The target was a chemosensory protein from Ditrysia, the group that includes most moths and butterflies. Its site spanned helices and loops, with acidic side chains lying beside a hydrophobic patch.

Target sequence: MKIFLIFALALAACSAETYTTENDNFDITAVVADTEALRKLTNCFIDKGECDTVGAGFKEDLGEAVEQACKKCTDAQKHIFKHFIAGLKEKLPAENQAFRNKYDPQNKYFVALEEAVAKY

The starting binder was an antibody Fv: VH: QVQLVQSGAEVKKPGASVKVSCKASGYEDTDRAIHWVRQAPGQGLEWMGRIAKDPTDIKYAPRLQDRVTMTRDTSTSTVYMELSSLRSEDTAVYYCARLDRTLPNYWGQGTTVTVSS VL: DVVMTQSPLSLPVTLGQPASISCKSSQSLLSVYGITFLNWFQQRPGQSPRRLIYEVSNRDSGVPDRFSGSGSGTDFTLKISRVEAEDVGVYYCMQNLGPPFTFGQGTRLEIK

Here is the predicted structure of the unmutated complex.
């Protein structure tokens, strides 16, 4: 009985680790549809423009999220990341290359990342 | 929950530097961006800058950018703010803060820095 | 820099009466994402600031519902429906659309 309670408490403590949810209602579809909004956000991420508060918030976790294939992302964050990646590839190929150069310079992470977010 | 604990009060002469520490503790989010805000006696609040989770991602207020340096030690969850070439106008309480957009904000207790001849 | 202008700067109020504080910004705080980046902070005597309201009208957890925020664009208002003794302090509006973050001058609320 005591061992059971200790094990249950340990499991509960380990299950809560995701990135902050403050941007989970972010409308990525609207941003991708507006090429200049997408460019501004991407330039924040690649250090080629200033970050507004939304961009700065996303940027906090971006490096780790790429490296870990969004392991700590919520479903909403995976959805946002999927559509950001797709929009960047389609509309902003130069910025897409700069984004990959910054966050995956050795080309080790993006395949696993894209697979991890694909269904969201 | 996050707590921010700052280093103690400092008295400095003009032209010196001061380095204030801010240690974050809690179960989560101890490494997110930390902002610095100061308040001169009887005055309002002035944003000084922010250091992101990535310690190379720093933004300084333009008025202070030549004199302020922020650094981060992620192994101890501690942020430092150093202000150089101190003037009497730098006498203030210096706060570190978590200023997340929609999630709870957290403020340190403040560090009084007095610059006097 | 976005300039934040508060009025009044001094606000004596009778206990139990309403209070209203105005904040005007030098440019719109409405972002391209449809979010308006206006916050209200309270600083009680001898204490660190505390956020009350974010994004114009959303109360932080633990903030009494007698506090409400409203406004849009460049014009914003903080209201306290019934002032209590614990409400004594200085109130600041603040924009966090982007750096540098800027505060209003503060409004000192006192009980008369």
């Amino acid at each position: 009985m005591k061992i059971f309670l200790i094990f249950a408490l340990a499991l509960a403590a380990c299950s809560a680790e995701t990135y902050t949810t403050e941007n989970d209602n972010f409308d990525i579809t609207a941003v991708v549809a507006d090429t200049e909004a997408l460019r501004k956000l991407t330039n924040c991420f690649i250090d080629k423009g200033e970050c507004d508060t939304v961009g700065a918030g996303f940027k906090e976790d971006l490096g780790e999220a790429v490296e870990q294939a969004c392991k700590k992302c919520t479903d909403a964050q995976k959805h946002i990341f999927k559509h950001f990646i797709a929009g960047l590839k389609e509309k902003l190929p130069a910025e897409n290359q700069a984004f990959r150069n910054k966050y995956d310079p050795q080309n080790k992470y993006f395949v696993a990342l894209e697979e991890a977010v694909a269904k969201y | 929950q996050v707590q921010l604990v700052q280093s103690g009060a400092e008295v400095k002469k003009p032209g010196a530097s001061v380095k204030v520490s801010c240690k974050a503790s809690g179960y989560e989010d101890t490494d997110r961006a930390i902002h610095w805000v100061r308040q001169a006696p009887g005055q309002g609040l002035e944003w000084m800058g922010r250091i992101a989770k990535d310690p190379t991602d720093i933004k300084y207020a333009p008025r202070l950018q030549d004199r302020v340096t922020m650094t981060r030690d992620t192994s101890t969850s501690t942020v430092y703010m150093e202000l150089s070439s101190l003037r009497s106008e730098d006498t203030a309480v210096y706060y570190c803060a978590r200023l997340d957009r929609t999630l709870p904000n957290y403020w340190g207790q403040g560090t009084t820095v007095t610059v006097s001849s | 820099d976005v300039v934040m202008t508060q009025s009044p700067l001094s606000l004596p109020v009778t206990l139990g009466q309403p209070a209203s504080i105005s904040c005007k910004s030098s440019q719109s705080l409405l972002s391209v994402y449809g979010i308006t980046f206006l916050n209200w902070f309270q600083q009680r005597p001898g204490q660190s600031p505390r956020r009350l309201i974010y994004e114009v009208s959303n109360r932080d957890s633990g903030v009494p519902d007698r506090f409400s925020g409203s406004g849009s664009g460049t014009d914003f208002t903080l209201k306290i429906s019934r002032v209590e003794a614990e409400d004594v302090g200085v109130y600041y509006c603040m924009q966090n659309l982007g750096p540098p973050f800027t505060f209003g001058q503060g409004t000192r609320l006192e009980i008369k």

Numbering is sequential along each chain, and binder residues are marked heavy or light. All structures and outcomes were computed rather than measured, and real binding may differ.

The first candidate combined heavy Lys53Phe and Thr102Ala. The lysine had formed a salt bridge with target Asp61 and a backbone hydrogen bond to Glu60, while the threonine grazed target Glu22. Relative to the start, the pair made a poorer predicted binder. Phenylalanine lost both of the lysine's interactions, though alanine gained a backbone bond to target Glu22. An aromatic ring may have suited this acidic edge badly.

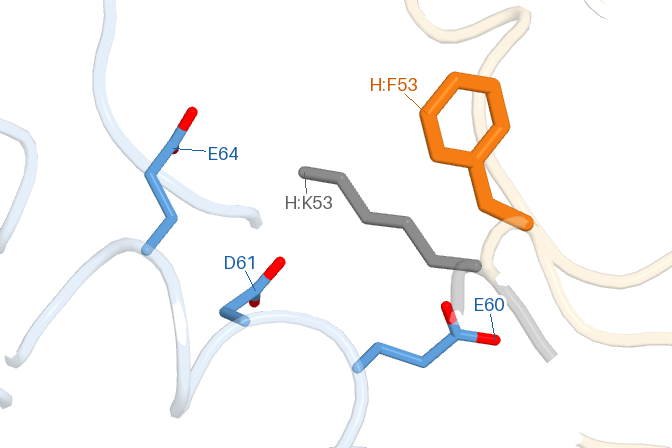
Heavy Lys53Phe near target Glu60, Asp61 and Glu64, with the old side chain gray, the new one orange and target residues blue. Throughout, dashed lines are the polar contacts of just the one model drawn; the text counts only contacts that most of the models share.

Heavy Asp31Asn and Ala52Met came next. The aspartate had no steady contact, and the alanine only brushed target Glu60. Once both were made, the modelled interaction was strengthened, and this became the running best. Asparagine remained unengaged, while methionine lay against target Ala56 and Glu60. Its flexible chain may have filled spare room, though removing a negative charge near an acidic target could also have helped.

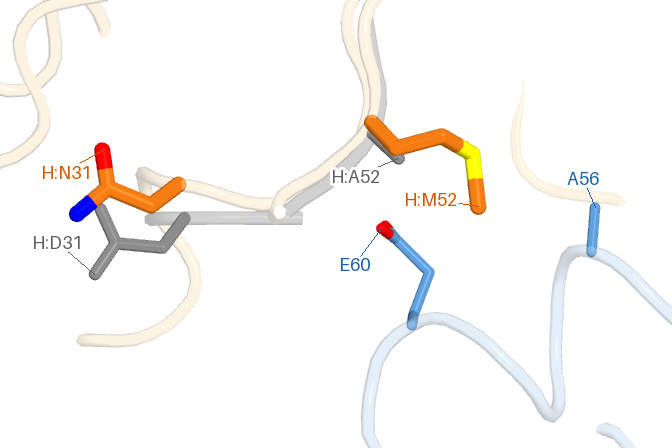
Heavy Ala52Met and Asp31Asn, with target Ala56 and Glu60.

Heavy Met52Ala took that methionine away from target Ala56 and Glu60, while light Gly98Leu replaced a glycine that skimmed target Asp52 and Thr53. Binding was predicted to be about unchanged, and the running best stayed. Alanine hardly reached the target, and leucine found no steady partner. Small gains elsewhere may have compensated, or the methionine may have mattered only modestly.

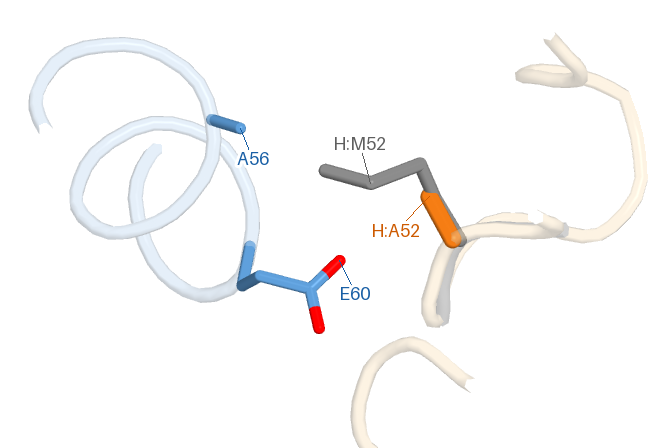
Heavy Met52Ala beside target Ala56 and Glu60.

Heavy Arg101His and Thr102Arg altered CDR-H3. Both original residues had hydrogen-bonded to target Glu22, and the arginine also engaged target Asn23 and Thr53. Against the running best, this was a poorer binder in the prediction. Histidine rested on target Thr53 and Val54, and the new arginine bonded to target Asn25. The lost hydrogen bonds to target Glu22 and Asn23 probably contributed, as did a lost backbone bond between light Leu97 and target Thr53.

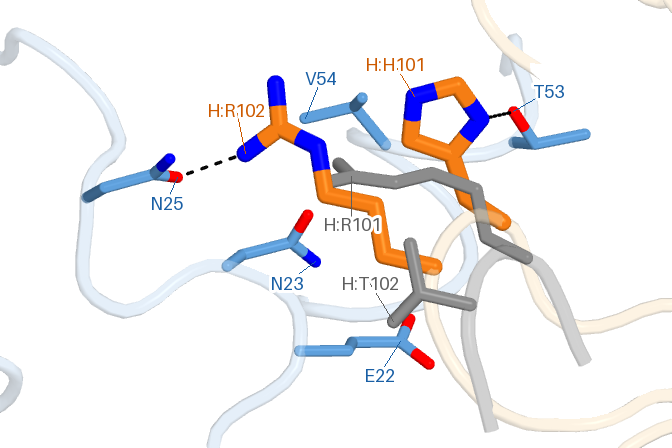
Heavy Arg101His and Thr102Arg among target Glu22, Asn23, Asn25, Thr53 and Val54.

Heavy Lys53Asn was paired with light Tyr33Arg. The lysine had held target Glu60 and Asp61, and the tyrosine had covered target Phe26, Val31 and Val54. With both in place, the computed interaction was severely undermined. No reliable pose emerged, so new contacts could not be read. Placing a charge against a hydrophobic patch was one plausible cause.

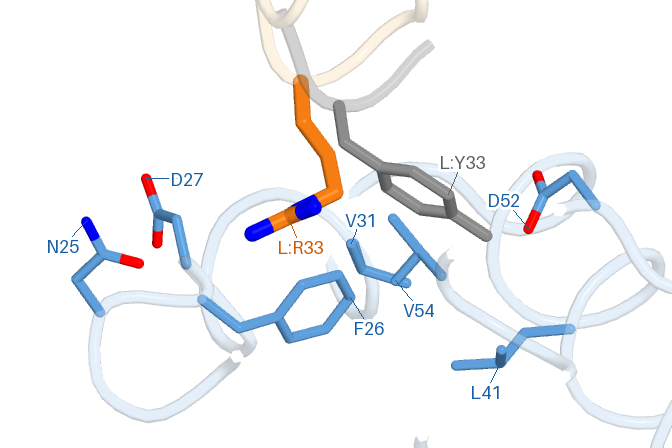
Light Tyr33Arg laid onto the earlier design's pose, near target Phe26, Val31, Leu41 and Val54.

Heavy Lys53Asn then appeared with heavy Arg32Ser. Both original residues had formed salt bridges with target Asp61, and the arginine also touched target Thr20. Expected binding was essentially untouched, and the pair was not kept. Serine made no steady contact, while asparagine retained the backbone bond to target Glu60 and heavy Asp54 added another. The salt bridges thus seemed dispensable here, which pointed to light Tyr33Arg as the likelier problem in the preceding candidate.

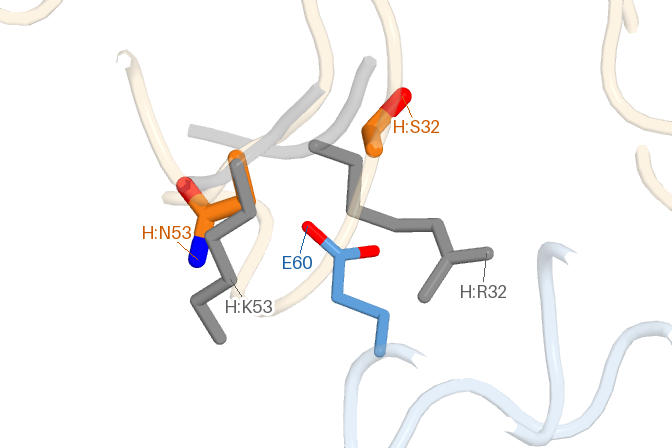
Heavy Arg32Ser and Lys53Asn near target Glu60, with the old binder laid onto the new pose.

Heavy Glu28Thr changed a residue without steady contacts, and light Phe37Leu replaced a ring seated on target Thr53 and Val54. The result was a predicted equivalent of the running best, which was retained. Threonine grazed target Glu17, and leucine only just reached target Val54. New packing by light Val32 and Tyr33 around target Ala37 may have offset the missing ring.

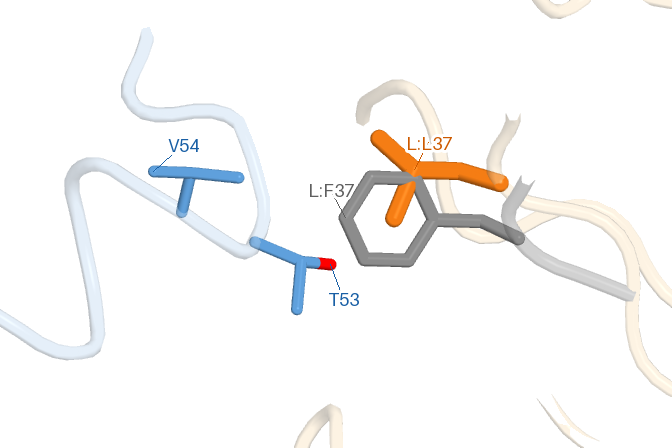
Light Phe37Leu beside target Thr53 and Val54.

Heavy Met52Tyr and light Phe37Ser replaced the methionine on target Ala56 and Glu60 and the ring on target Thr53 and Val54. Once they were made, the modelled interaction weakened. Tyrosine packed against target Ala56 alone, and serine scarcely met target Thr53. Thinner packing in two places was a likely reason, though neither mutation could be singled out.

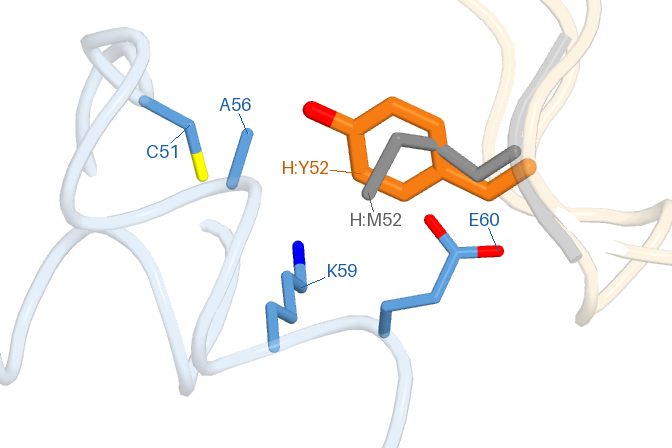
Heavy Met52Tyr with target Cys51, Ala56, Lys59 and Glu60.

Heavy Asp57Trp accompanied heavy Arg101His. The aspartate had paired with target Lys59 while lying near target Asp47, and the arginine had engaged target Glu22, Asn23 and Thr53. Binding was expected to stay much the same, and neither mutation was carried forward. Tryptophan leaned on target Lys59, and histidine this time kept hydrogen bonds to target Glu22 and Asn23. Those bonds may have mattered more than the arginine's charge.

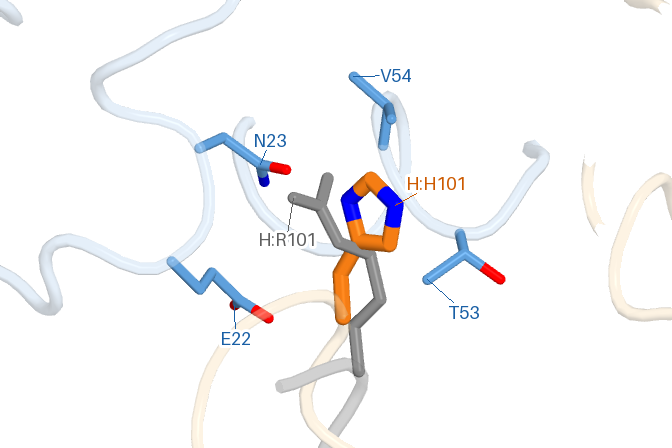
Heavy Arg101His with target Glu22, Asn23, Thr53 and Val54.

Another candidate joined heavy Met52Tyr to heavy Thr102His. The methionine had lain on target Ala56 and Glu60, and the threonine had packed against and bonded to target Glu22. Relative to the running best, they made a far poorer predicted binder. Both new residues kept the packing, but heavy Arg101 and His102 each lacked a former hydrogen bond to target Glu22, and light Leu97 lost its bond to target Thr53. Two bulky rings may have shifted the loops, although the contacts did not fully explain so large a drop.

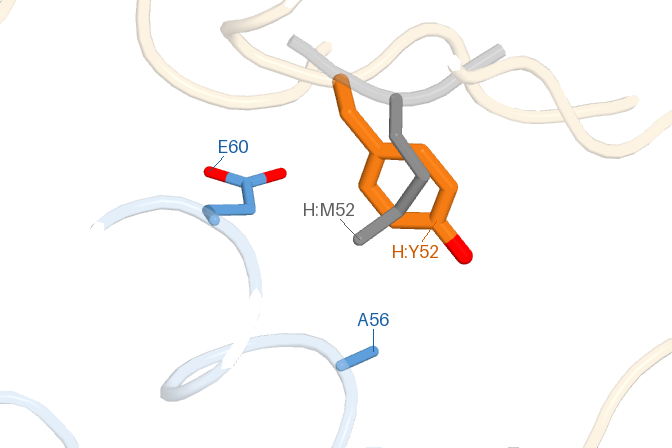
Heavy Met52Tyr beside target Ala56 and Glu60.

Light Leu97His and Gly98Phe changed CDR-L3, where the leucine shared a backbone hydrogen bond with target Thr53 and the glycine skimmed target Asp52 and Thr53. With these mutations the computed interaction was strengthened, giving a new running best. Histidine preserved the backbone bond, and phenylalanine spread across target Glu50, Cys51 and Asp52. A flat ring plausibly covered this loop as the earlier leucine at light 98 had not, though the histidine's share was unknown.

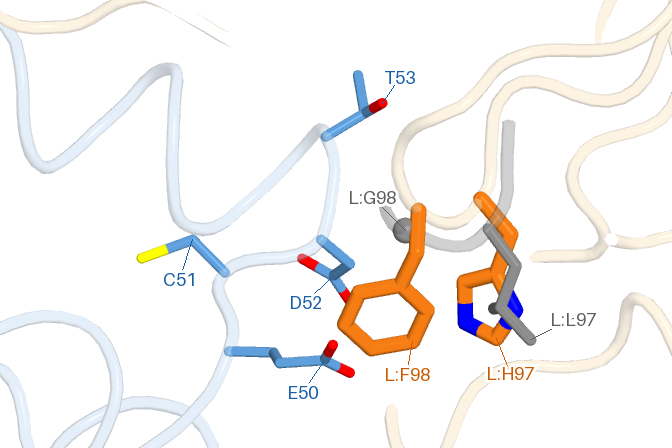
Light Gly98Phe and Leu97His along target Glu50, Cys51, Asp52 and Thr53.

Heavy Tyr27Arg was tried with light Tyr33Trp. The heavy tyrosine had no steady partner, while the light one now touched target Phe26, Val31, Ala37, Leu41, Asp52 and Val54. Predicted binding was about the same, so the running best stood. Arginine stayed unengaged, and tryptophan covered the same residues, with its hydrogen bond going to target Asp52 instead of the Leu41 backbone. The patch apparently accepted either large aromatic.

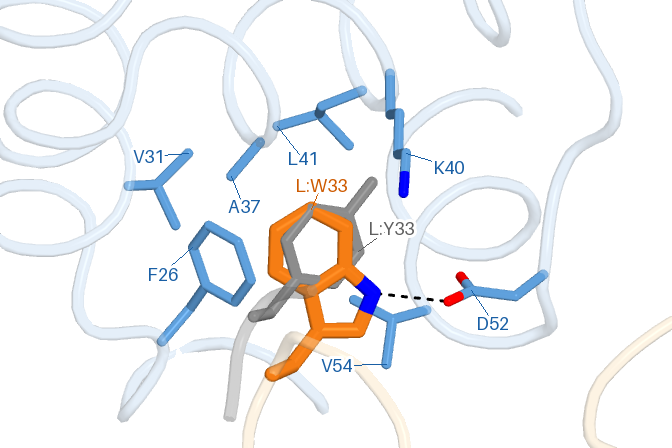
Light Tyr33Trp among target Phe26, Val31, Ala37, Leu41, Asp52 and Val54.

Heavy Lys53Arg and Asp100Tyr followed. The lysine by then contacted only target Glu60, and the aspartate sat near the like charge of target Glu22. Together they made a better predicted binder, which became the running best. Arginine formed a salt bridge with target Asp61 and an extra bond to the Glu60 backbone, while tyrosine settled on target Thr20 and Glu22. Relieved repulsion, added packing and arginine's broader hydrogen bonding could all have contributed.

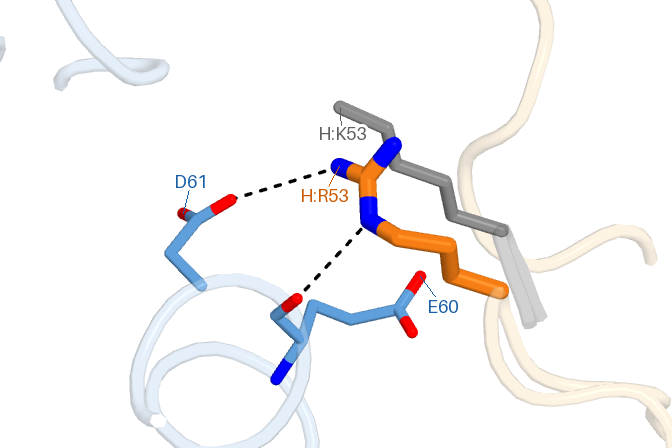
Heavy Lys53Arg beside target Glu60 and Asp61.

Heavy Leu103Thr and light Ile35Val shortened side chains that had rested on target Glu22 and Phe26, respectively. Once they were made, the modelled interaction was undermined. Both replacements made only glancing contacts, and heavy Arg32 lost its salt bridge to target Glu22. The longer side chains had probably supplied packing and helped position their neighbors.

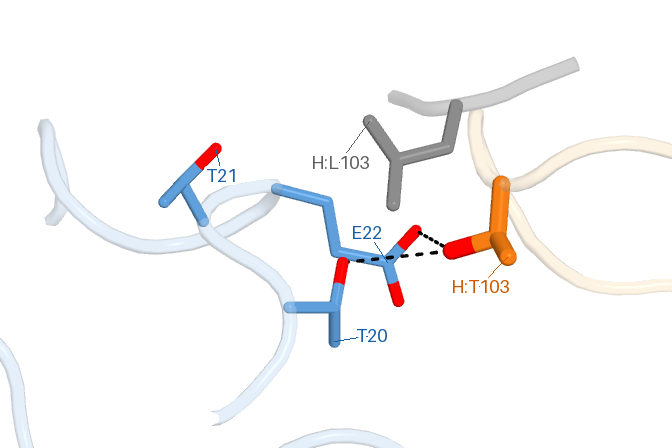
Heavy Leu103Thr near target Thr20, Thr21 and Glu22.

Heavy Met52His and light Phe98His replaced the methionine on target Ala56 and Glu60 and the ring on target Lys40, Glu50, Cys51 and Asp52. Binding was predicted to be compromised. The heavy histidine kept only target Ala56, the light one merely brushed target Lys40 and Glu50, and light His97 lost its backbone bond to target Thr53. The more polar histidines likely covered these surfaces less well.

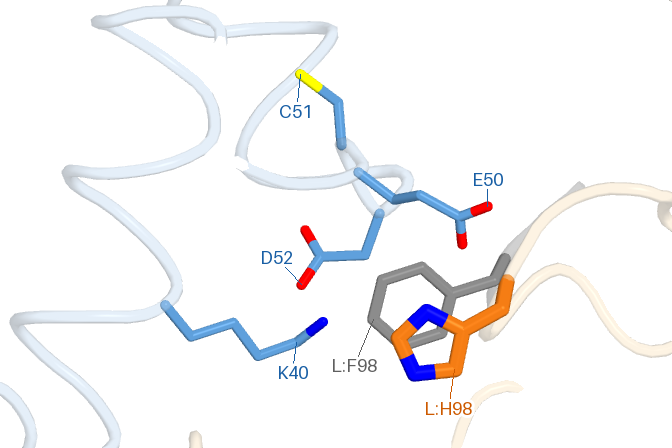
Light Phe98His with target Lys40, Glu50, Cys51 and Asp52.

Heavy Ala33Tyr was combined with heavy Tyr100Lys. The alanine had bonded through its backbone to target Glu60, and the tyrosine had lain on target Thr20 and Glu22. Compared with the running best, this was a poorer computed binder. The new tyrosine added packing on target Ala56 and Glu60, and lysine bridged to target Glu22 and Glu60, but heavy Arg32 lost its contacts with target Thr20 and Glu22. Lysine may have competed with that arginine, or the new ring may have crowded it.

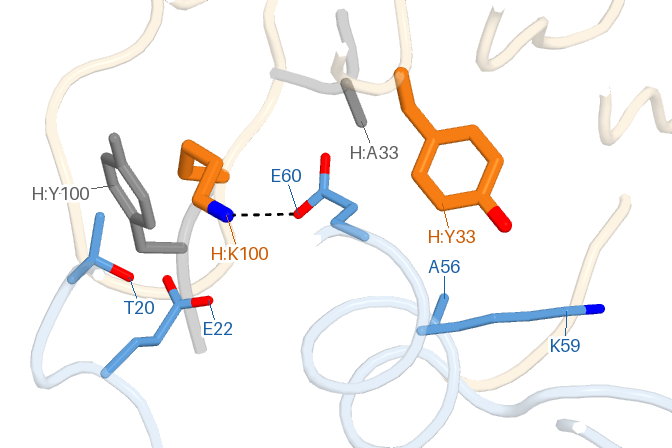
Heavy Tyr100Lys and Ala33Tyr with target Thr20, Glu22, Ala56, Lys59 and Glu60.

The best design overall carried heavy Asp31Asn, Ala52Met, Lys53Arg and Asp100Tyr with light Leu97His and Gly98Phe. It was predicted to bind far better than the start, through a confidently modelled interface.

Final sequence: VH: QVQLVQSGAEVKKPGASVKVSCKASGYEDTNRAIHWVRQAPGQGLEWMGRIMRDPTDIKYAPRLQDRVTMTRDTSTSTVYMELSSLRSEDTAVYYCARLYRTLPNYWGQGTTVTVSS VL: DVVMTQSPLSLPVTLGQPASISCKSSQSLLSVYGITFLNWFQQRPGQSPRRLIYEVSNRDSGVPDRFSGSGSGTDFTLKISRVEAEDVGVYYCMQNHFPPFTFGQGTRLEIK

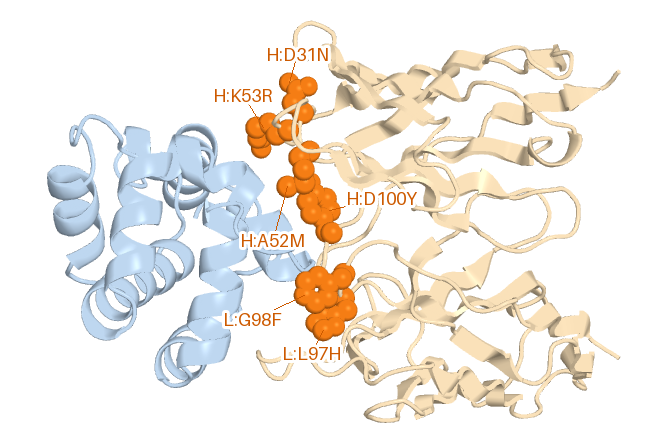
The whole final complex, with the target pale blue, the binder pale orange and side chains that differ from the start as orange spheres.

On the light chain, the predictions favored a large aromatic at position 33 over target Phe26, Val31 and Val54, and phenylalanine at 98 across target Glu50 to Asp52. On the heavy chain, they favored flexible methionine at 52 and arginine at 53 around target Glu60 and Asp61, with neutral tyrosine at 100 against target Thr20 and Glu22. Hydrogen bonds from heavy 101 and 102 to target Glu22 and Asn23, and from the light 96 and 97 backbone to target Thr53, completed the interface. Heavy Arg32, Asp57 and Arg101 could be replaced in some pairings, and extra salt bridges did not guarantee a gain.

Because mutations came in pairs, each preference remained an inference. The predictions disfavored candidates with a charge at light 33, polar replacements at light 37 or 98, rings at heavy 52 or 53, bulky residues at heavy 102, or shorter side chains at both heavy 103 and light 35.